The starting design was an antibody Fv bound, in the model, to an anti-sigma factor from Actinospica, mainly through its heavy-chain loops. All structures and binding outcomes here were computed, and none was measured. Residues are numbered sequentially along each chain, without an antibody numbering scheme.

Target: MAELTVLADKDYLPLARISAMQVAALLQLPLPQVADLRLAVDEACTTFLVAAPGRSVEPAAVSGGRLYLCYDRYPDHLLVTVRGAAPAMWPAQDELGWEMLQAVAASVGTEVADGIGTLTFIEPLEP

Starting design: VH: EVQLVESGGGLVQPGGSLRLSCAASGFSISFQVLSWVRQAPGKGLEWVSLIRGRGRTYYADSVKGRFIISRDNSKNTLYLQMNSLRAEDTAVYYCARAGQWWAMFVWGQGTTVTVSS VL: DIQLTQSPSFLSASVGDRVTITCRASQGIYPLLAWYQQKPGKAPKLLIYGASSLQSGVPSRFSGSGSGTEFKLTISSLQPEDFATYYCQQNNYTGLMTFGQGTRLEIK

Here is the predicted structure of the unmutated complex.
Amino acid sequence: MAELTVLADKDYLPLARISAMQVAALLQLPLPQVADLRLAVDEACTTFLVAAPGRSVEPAAVSGGRLYLCYDRYPDHLLVTVRGAAPAMWPAQDELGWEMLQAVAASVGTEVADGIGTLTFIEPLEP
Amino acid sequence: EVQLVESGGGLVQPGGSLRLSCAASGFSISFQVLSWVRQAPGKGLEWVSLIRGRGRTYYADSVKGRFIISRDNSKNTLYLQMNSLRAEDTAVYYCARAGQWWAMFVWGQGTTVTVSS
Amino acid sequence: DIQLTQSPSFLSASVGDRVTITCRASQGIYPLLAWYQQKPGKAPKLLIYGASSLQSGVPSRFSGSGSGTEFKLTISSLQPEDFATYYCQQNNYTGLMTFGQGTRLEIK
Repeated sequence: MAELTVLADKDYLPLARISAMQVAALLQLPLPQVADLRLAVDEACTTFLVAAPGRSVEPAAVSGGRLYLCYDRYPDHLLVTVRGAAPAMWPAQDELGWEMLQAVAASVGTEVADGIGTLTFIEPLEP
Repeated sequence: EVQLVESGGGLVQPGGSLRLSCAASGFSISFQVLSWVRQAPGKGLEWVSLIRGRGRTYYADSVKGRFIISRDNSKNTLYLQMNSLRAEDTAVYYCARAGQWWAMFVWGQGTTVTVSS
Repeated sequence: DIQLTQSPSFLSASVGDRVTITCRASQGIYPLLAWYQQKPGKAPKLLIYGASSLQSGVPSRFSGSGSGTEFKLTISSLQPEDFATYYCQQNNYTGLMTFGQGTRLEIK
């Protein structure tokens, strides 16, 4: 359905949020579900940004450069995938962002292979 | 330490009702995905119900319309209201916390429900 | 709805053996498959999630693999404490979860 690549940096998260809102609009989701998808994408991307909020840590050195977002539409669900360099101890299950993502998505999972993290979540679509 | 403790099981006649409780400690149930799983004597595991972090609920066909999953965040407790009970509802009932892909990584020790005349 | 069929339903093996239990889905699924161990009178214990990810605290002799319709749990060197019943479980993203019928593993 759609793909987006952004730098793994807090300053580029607005592009990911916009992509989520645009995808939600294309699917004609109700406003509460638009907000949930935006929040889910925002929190998913944030899990890769272990030390991104300050200027004291260089994002490329910590995050491995880029985040790759992929939206795949199916008749009864949307599959959202975020890939990037996996931070150490990823994902941190006690982080508020991780808990919020699990609250708003139907199902969430992570995988790490060769230092690359993949976070996938599913959003059911109303028939 | 993270724990789930079920209570409220017992002997009930067919057609009766029972409410199970699952008290959580060591974590807040707010925004957590929680589930009920049952096991009839000598049988395998059967998923019963799940509640998502924002309150959406799901039920197995065998209990849909008769059982109600709910949570009370202020009491840190998950509930299963069981109505119109049948003999085939006889089982040990476990509550569980789901994590990635809704795999259940924390389980209680179970409470026994017996539906018998 | 997705049915999970485990094979074998019963297995007898010796300490040190390599044991493989298969879980077959009635249709292709995402690798959202979990494996559980249950000993008599105890609650189930999560071993594997996401088809192949080892849960924290689970011995490395346990491993999971597979995709599509066929998934496997492998115990590389069976230990006496591995006597248990094993279940696979899937979440098919619609909120409905199902378990396999179980595989009872006995140690010779």

Heavy CDR-H3 lay along the target strand from Ala106 to Thr110. CDR-H1 and CDR-H2 met the helix around target Ala103, with salt bridges from CDR-H2 to target Asp36 and Glu126. Light Tyr30 and Tyr93 rested against target His77 and Ile122.

## Heavy W102Y + light L32E

The affinity of heavy W102Y + light L32E was estimated to be lower than that of the running best, the starting design. In CDR-H3, Tyr102 kept the tryptophan's hydrogen bond to the target Ala106 backbone but lost its packing against Ser107. Light Glu32 hydrogen-bonded to that serine, which leucine had only grazed, while heavy Arg56 lost its salt bridge to target Glu126. The new bond may not have repaid the smaller ring and the cost of shielding a charge from water.

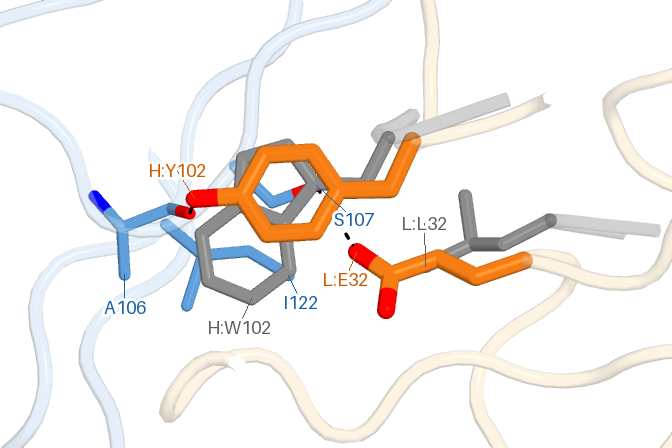
Heavy W102Y + light L32E near target Ala106, Ser107 and Ile122, with old side chains gray, new ones orange and target residues blue. Dashes in these pictures mark polar contacts in a single prediction; a bond that most other predictions lack is treated as absent in the text.

## Heavy G53N + light Y30T

For heavy G53N + light Y30T, the predicted strength of binding shrank. Light Tyr30 had hydrogen-bonded to target His77 and lain against Leu79 and Ile122, while heavy Gly53 had skimmed Ala103. The mutant could not be placed reliably, so lost aromatic contact and crowding at the glycine remained only possible explanations.

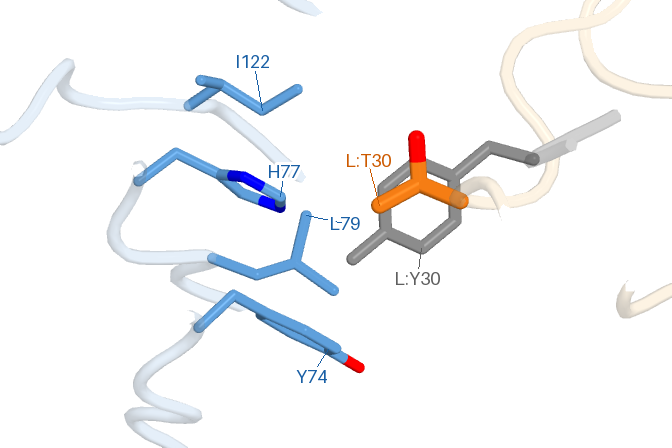
Light Y30T with target Tyr74, His77, Leu79 and Ile122.

## Heavy G99S + light T94N

The computed verdict on heavy G99S + light T94N was essentially unchanged binding. Heavy Ser99 hydrogen-bonded to target Gln102, which glycine had hardly reached, and light residue 94 traded a faint contact with target Asp76 for one with Pro124. A new hydrogen bond may add little when it merely replaces bonds to water. The starting design remained the running best.

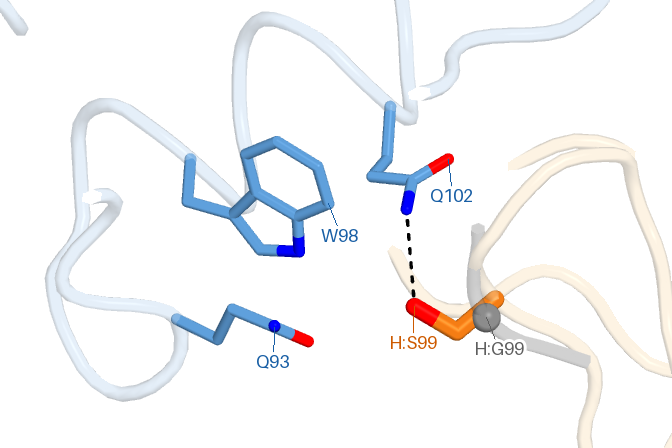
Heavy G99S with target Gln93, Trp98 and Gln102.

## Light N91H + Y93F

The light N91H + Y93F mutant was predicted to bind more strongly than the running best, and replaced it. In CDR-L3, His91 preserved the asparagine's hydrogen bond to target Ser107, and Phe93 sat against target His77 and Ile122 as tyrosine had. These similar contacts did not explain the gain. Histidine may have filled the space better, or phenylalanine may have avoided burying a hydroxyl.

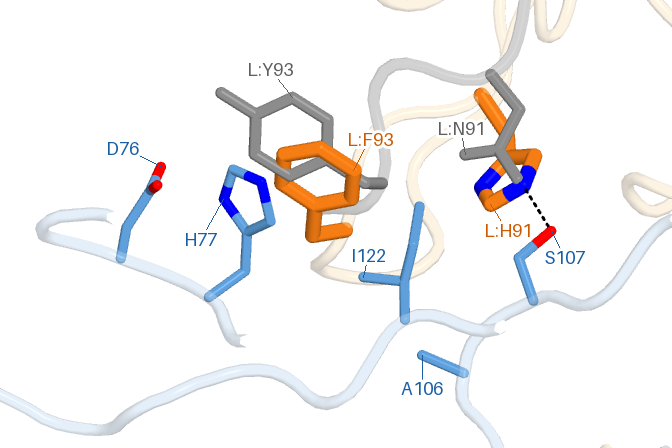
Light N91H + Y93F with target Asp76, His77, Ala106, Ser107 and Ile122.

## Heavy Q32L + Q100R

With heavy Q32L + Q100R, recognition of the target was expected to deteriorate sharply. Gln32 in CDR-H1 had hydrogen-bonded to target Glu99. Gln100 in CDR-H3 had nestled against target Trp98 and Gly109, bonding to both the backbone and side chain of Thr110. The mutant's placement was uncertain, but leucine has no polar side-chain group, and arginine may have been too long for the glutamine's site.

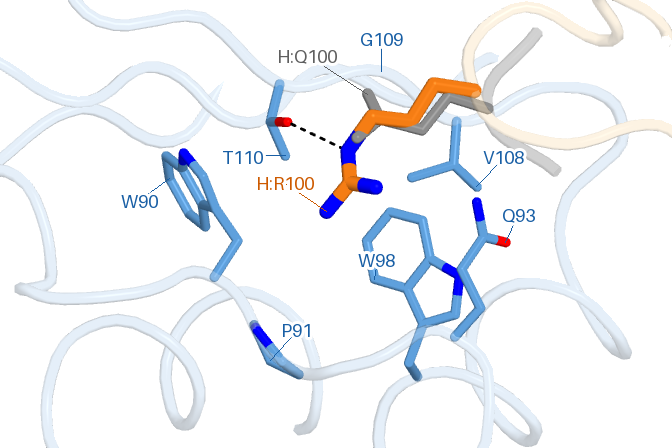
Heavy Q100R with target Gln93, Trp98, Gly109 and Thr110.

## Heavy F31L + light M97L

The affinity of heavy F31L + light M97L was estimated to be higher, making this mutant the running best. Heavy Phe31 had leaned on target Met100 and Ala103, whereas Leu31 met Glu99 and Ala103, and heavy Trp102 picked up contact with target Ser107. Light residue 97 made no lasting target contact in either form. Leucine may have suited the helix surface better, though an indirect effect from the light chain was also possible.

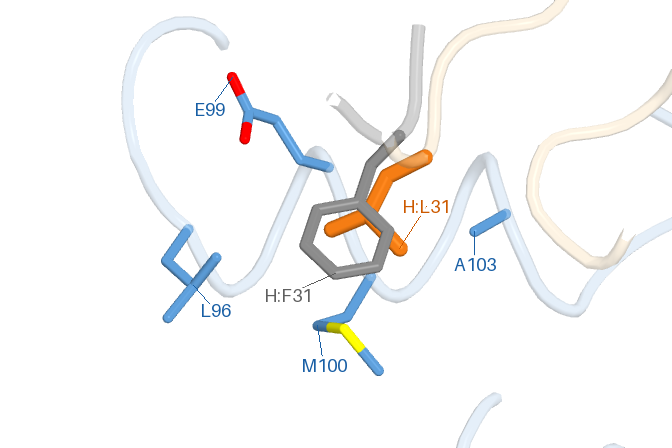
Heavy F31L with target Leu96, Glu99, Met100 and Ala103.

## Heavy R52K + Q100E

For heavy R52K + Q100E, modelled binding weakened. Lys52 in CDR-H2 retained the arginine's hydrogen bonds to the backbone of target Val104 and Ala105, but no longer lay against Ala106. Glu100 kept the glutamine's contacts and added a bond to target Gln93. The loss may have come from lysine's smaller contact surface or from partly burying glutamate's charge.

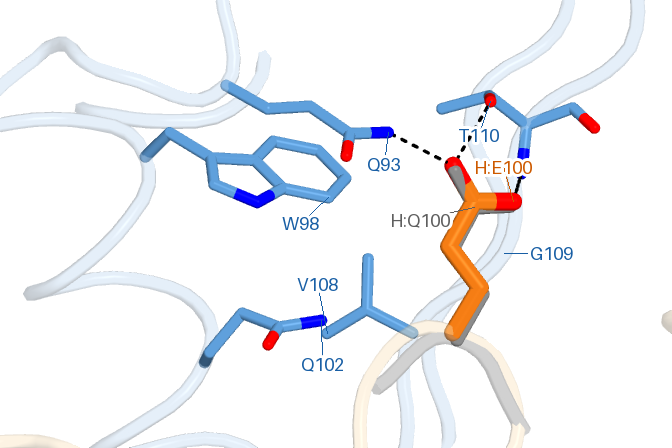
Heavy Q100E with target Gln93, Trp98, Gly109 and Thr110.

## Heavy Q100N + light F93Y

The predicted verdict on heavy Q100N + light F93Y was greatly reduced binding. Asn100, one carbon shorter than glutamine, still bonded to target Thr110 but lost Trp98. The restored light Tyr93 kept target His77 and Ile122 and added Asp76, while heavy Leu31 lost target Glu99. Keeping the hydrogen bonds at heavy position 100 was apparently not enough, although the reversion may have contributed.

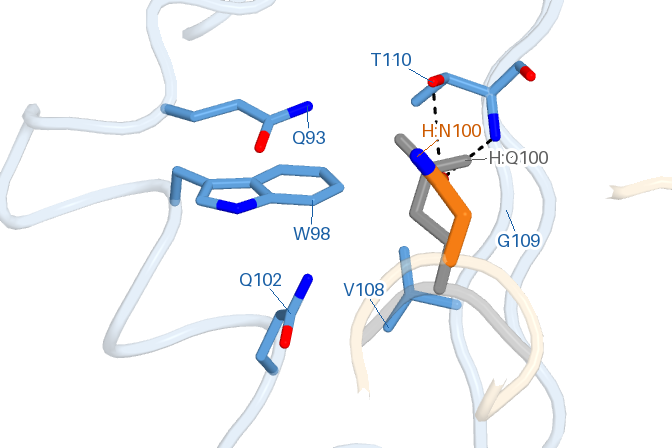
Heavy Q100N with target Trp98, Gly109 and Thr110.

## Heavy R52M + Q100T

The heavy R52M + Q100T mutant was predicted to bind far less strongly than the running best. Met52 lay against target Ala105 and Ala106 but could not donate the arginine's hydrogen bonds to their stretch of backbone. The short, branched Thr100 lost the bonds to target Thr110 and only brushed nearby residues. Losing two polar anchors together probably accounted for the large drop.

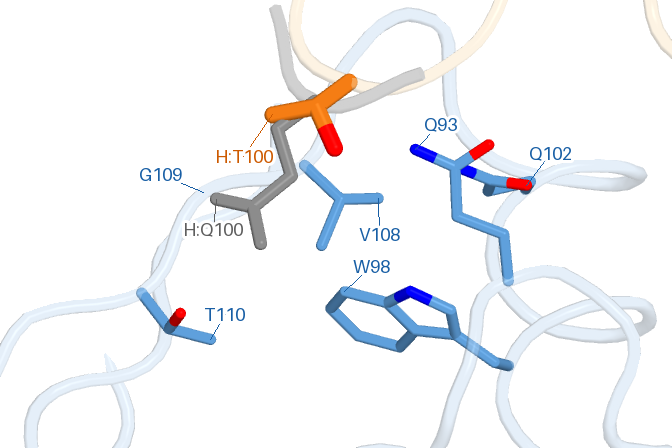
Heavy Q100T with target Gln93, Gln102, Val108, Gly109 and Thr110.

## Heavy Q100N + light F93L

With heavy Q100N + light F93L, predicted recognition deteriorated steeply. Asn100 again held target Thr110 without reaching Trp98, while light Leu93 kept the phenylalanine's partners, target His77 and Ile122. A large loss alongside two different light-chain mutations cast suspicion on the shortened heavy side chain.

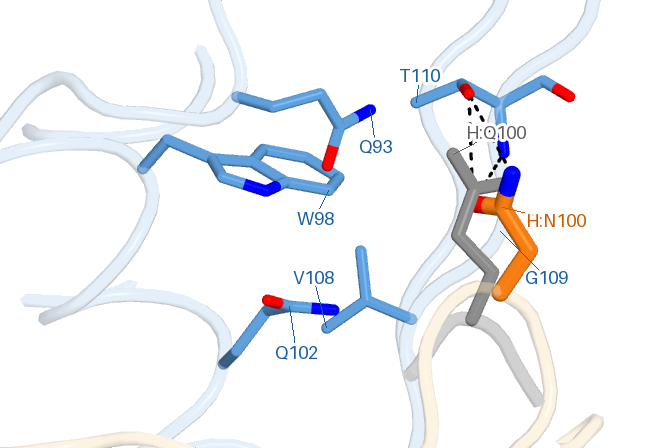
Heavy Q100N with target Gln93, Trp98, Gly109 and Thr110.

## Heavy R56N + light T94S

The affinity of heavy R56N + light T94S was estimated to be close to that of the running best, which was retained. Asn56 in CDR-H2 gave up the salt bridge to target Glu126, and heavy Arg54 lost contact with target Ala103. Light Ser94 grazed target Asp76 as threonine had. The bridge seemed dispensable, perhaps because Glu126 lies near the target's chain end, where water could easily compete.

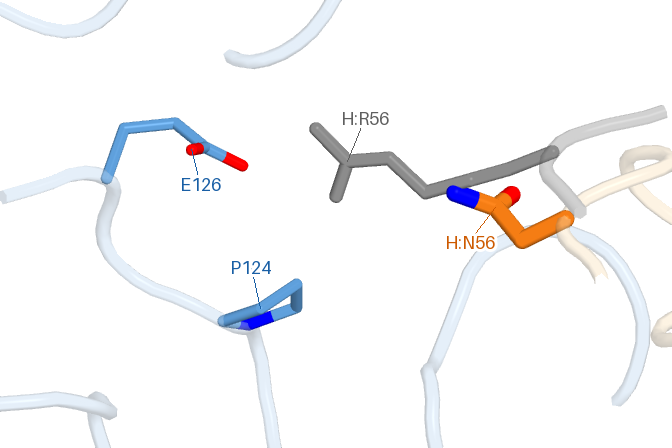
Heavy R56N with target Pro124 and Glu126.

## Heavy Q100D + light Y30S

For heavy Q100D + light Y30S, the computed strength of binding shrank greatly. Asp100 touched only target Gly109, losing Trp98 and the bonds to Thr110. Light Tyr30 rested on target Tyr74 in the running best, and serine made no stable contact in its place. Both side chains were probably too short, and aspartate also introduced a charge.

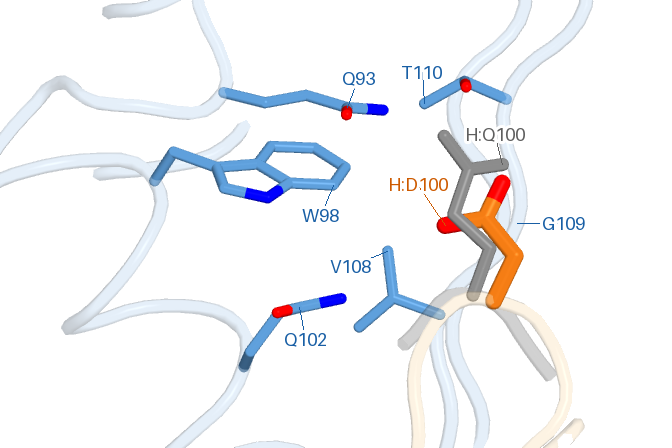
Heavy Q100D with target Trp98, Gly109 and Thr110.

## Heavy R54L + light F93L

The modelled verdict on heavy R54L + light F93L was reduced binding. Leu54 in CDR-H2 still covered target Ala103 and Val104 but could not pair with Asp36. Light Leu93 again met target His77 and Ile122. The missing salt bridge was the likeliest cause, though losing the aromatic ring could also have mattered. Heavy Q100N had fared worse with the same light mutation, suggesting it was more damaging than R54L.

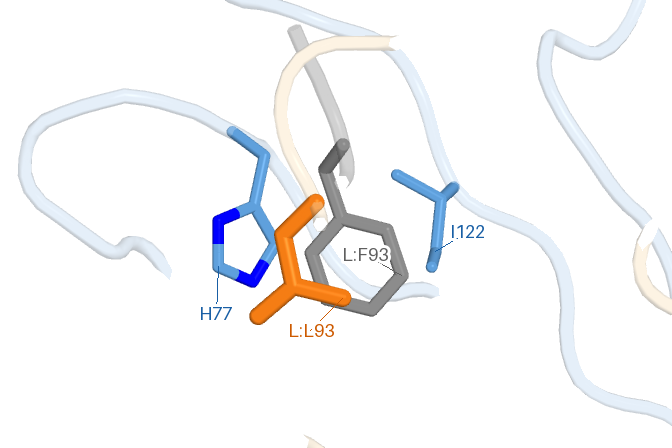
Light F93L with target His77 and Ile122.

## Heavy L31R + W101A

The heavy L31R + W101A mutant was predicted to bind much less strongly than the running best. Trp101 in CDR-H3 had spread across target Ser107, Val108, Gly109, Thr120 and Ile122, and alanine kept only the backbone hydrogen bond to Val108. Arg31 made just glancing contact with the helix. Neighboring contacts shifted, and a new salt bridge from heavy Arg52 to target Glu123 did not compensate. Removing the broad indole ring probably cost the most.

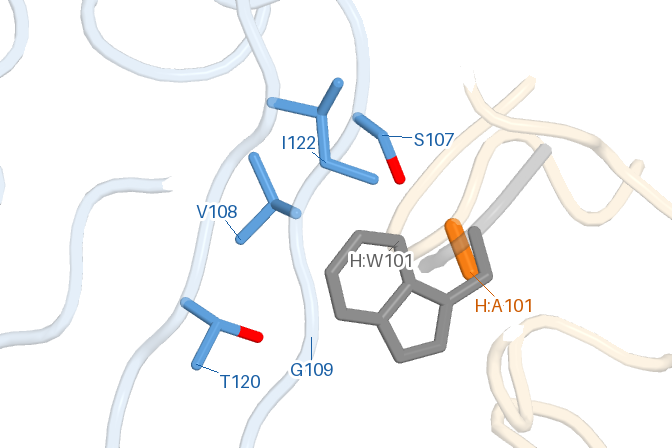
Heavy W101A with target Ser107, Val108, Gly109, Thr120 and Ile122.

## Heavy R54H + light F93I

With heavy R54H + light F93I, recognition was expected to deteriorate. His54 stayed against target Ala103 and Val104 but, shorter and usually neutral, lost the bridge to Asp36. Light Ile93 retained target His77 and Ile122, and heavy Arg52 gained a bridge to target Glu123. As with R54L, the result suggested that the Asp36 pairing mattered, but light Phe93 had been replaced both times.

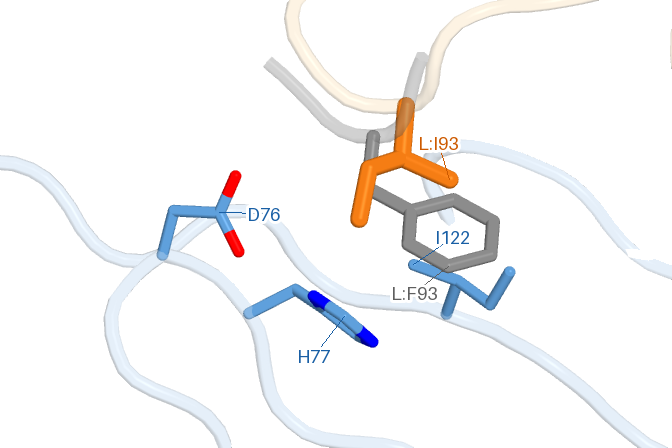
Light F93I with target Asp76, His77 and Ile122.

## Heavy R52F + R56K

The affinity of heavy R52F + R56K was estimated to be far lower than that of the running best. The model gave no dependable placement, so the new contacts were unknown. Phenylalanine cannot supply Arg52's hydrogen bonds to the backbone of target Val104 and Ala105. That seemed the likelier problem, since lysine keeps the charge at position 56 and asparagine had been tolerated there.

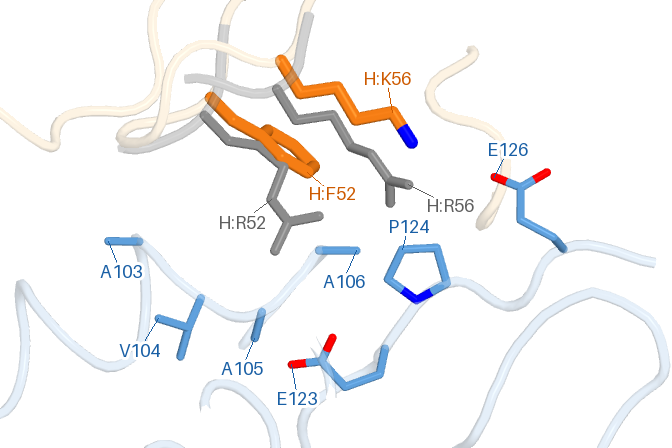
Heavy R52F + R56K with target Val104, Ala105, Ala106 and Glu126.

## What the target wanted

The overall best design carried heavy F31L and light N91H + Y93F + M97L. It was predicted to bind far better than the start, with moderate confidence in its modelled interface.

Final design: VH: EVQLVESGGGLVQPGGSLRLSCAASGFSISLQVLSWVRQAPGKGLEWVSLIRGRGRTYYADSVKGRFIISRDNSKNTLYLQMNSLRAEDTAVYYCARAGQWWAMFVWGQGTTVTVSS VL: DIQLTQSPSFLSASVGDRVTITCRASQGIYPLLAWYQQKPGKAPKLLIYGASSLQSGVPSRFSGSGSGTEFKLTISSLQPEDFATYYCQQHNFTGLLTFGQGTRLEIK

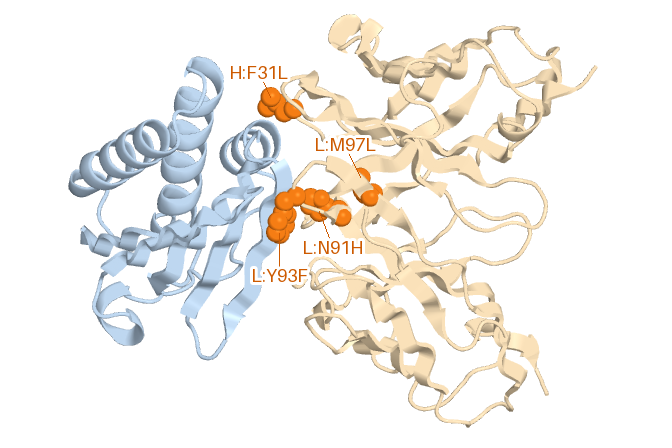
The whole final complex, with the target pale blue, the binder pale orange and side chains that differ from the start as orange spheres.

Mutations came in pairs, so preferences at single positions were inferences. The predictions favored an intact CDR-H3 along the target strand: a long, neutral amide at heavy 100 to reach both Trp98 and Thr110, and tryptophans at heavy 101 and 102 to cover the strand surface. They also favored arginine at heavy 52 for the backbone of target Val104 and Ala105, and at heavy 54 for Asp36.

Around this core, the predictions favored leucine at heavy 31 against the helix, together with leucine at light 97. On the light chain they also favored tyrosine at 30, histidine at 91 for target Ser107, and phenylalanine at 93 for His77 and Ile122. Heavy 56 and 99 and light 94 tolerated the small polar residues tried. The changes to avoid were shortening or charging heavy Gln100, shrinking the tryptophans or light Tyr30, and replacing heavy Arg52 or Arg54, even when a new polar contact appeared in exchange.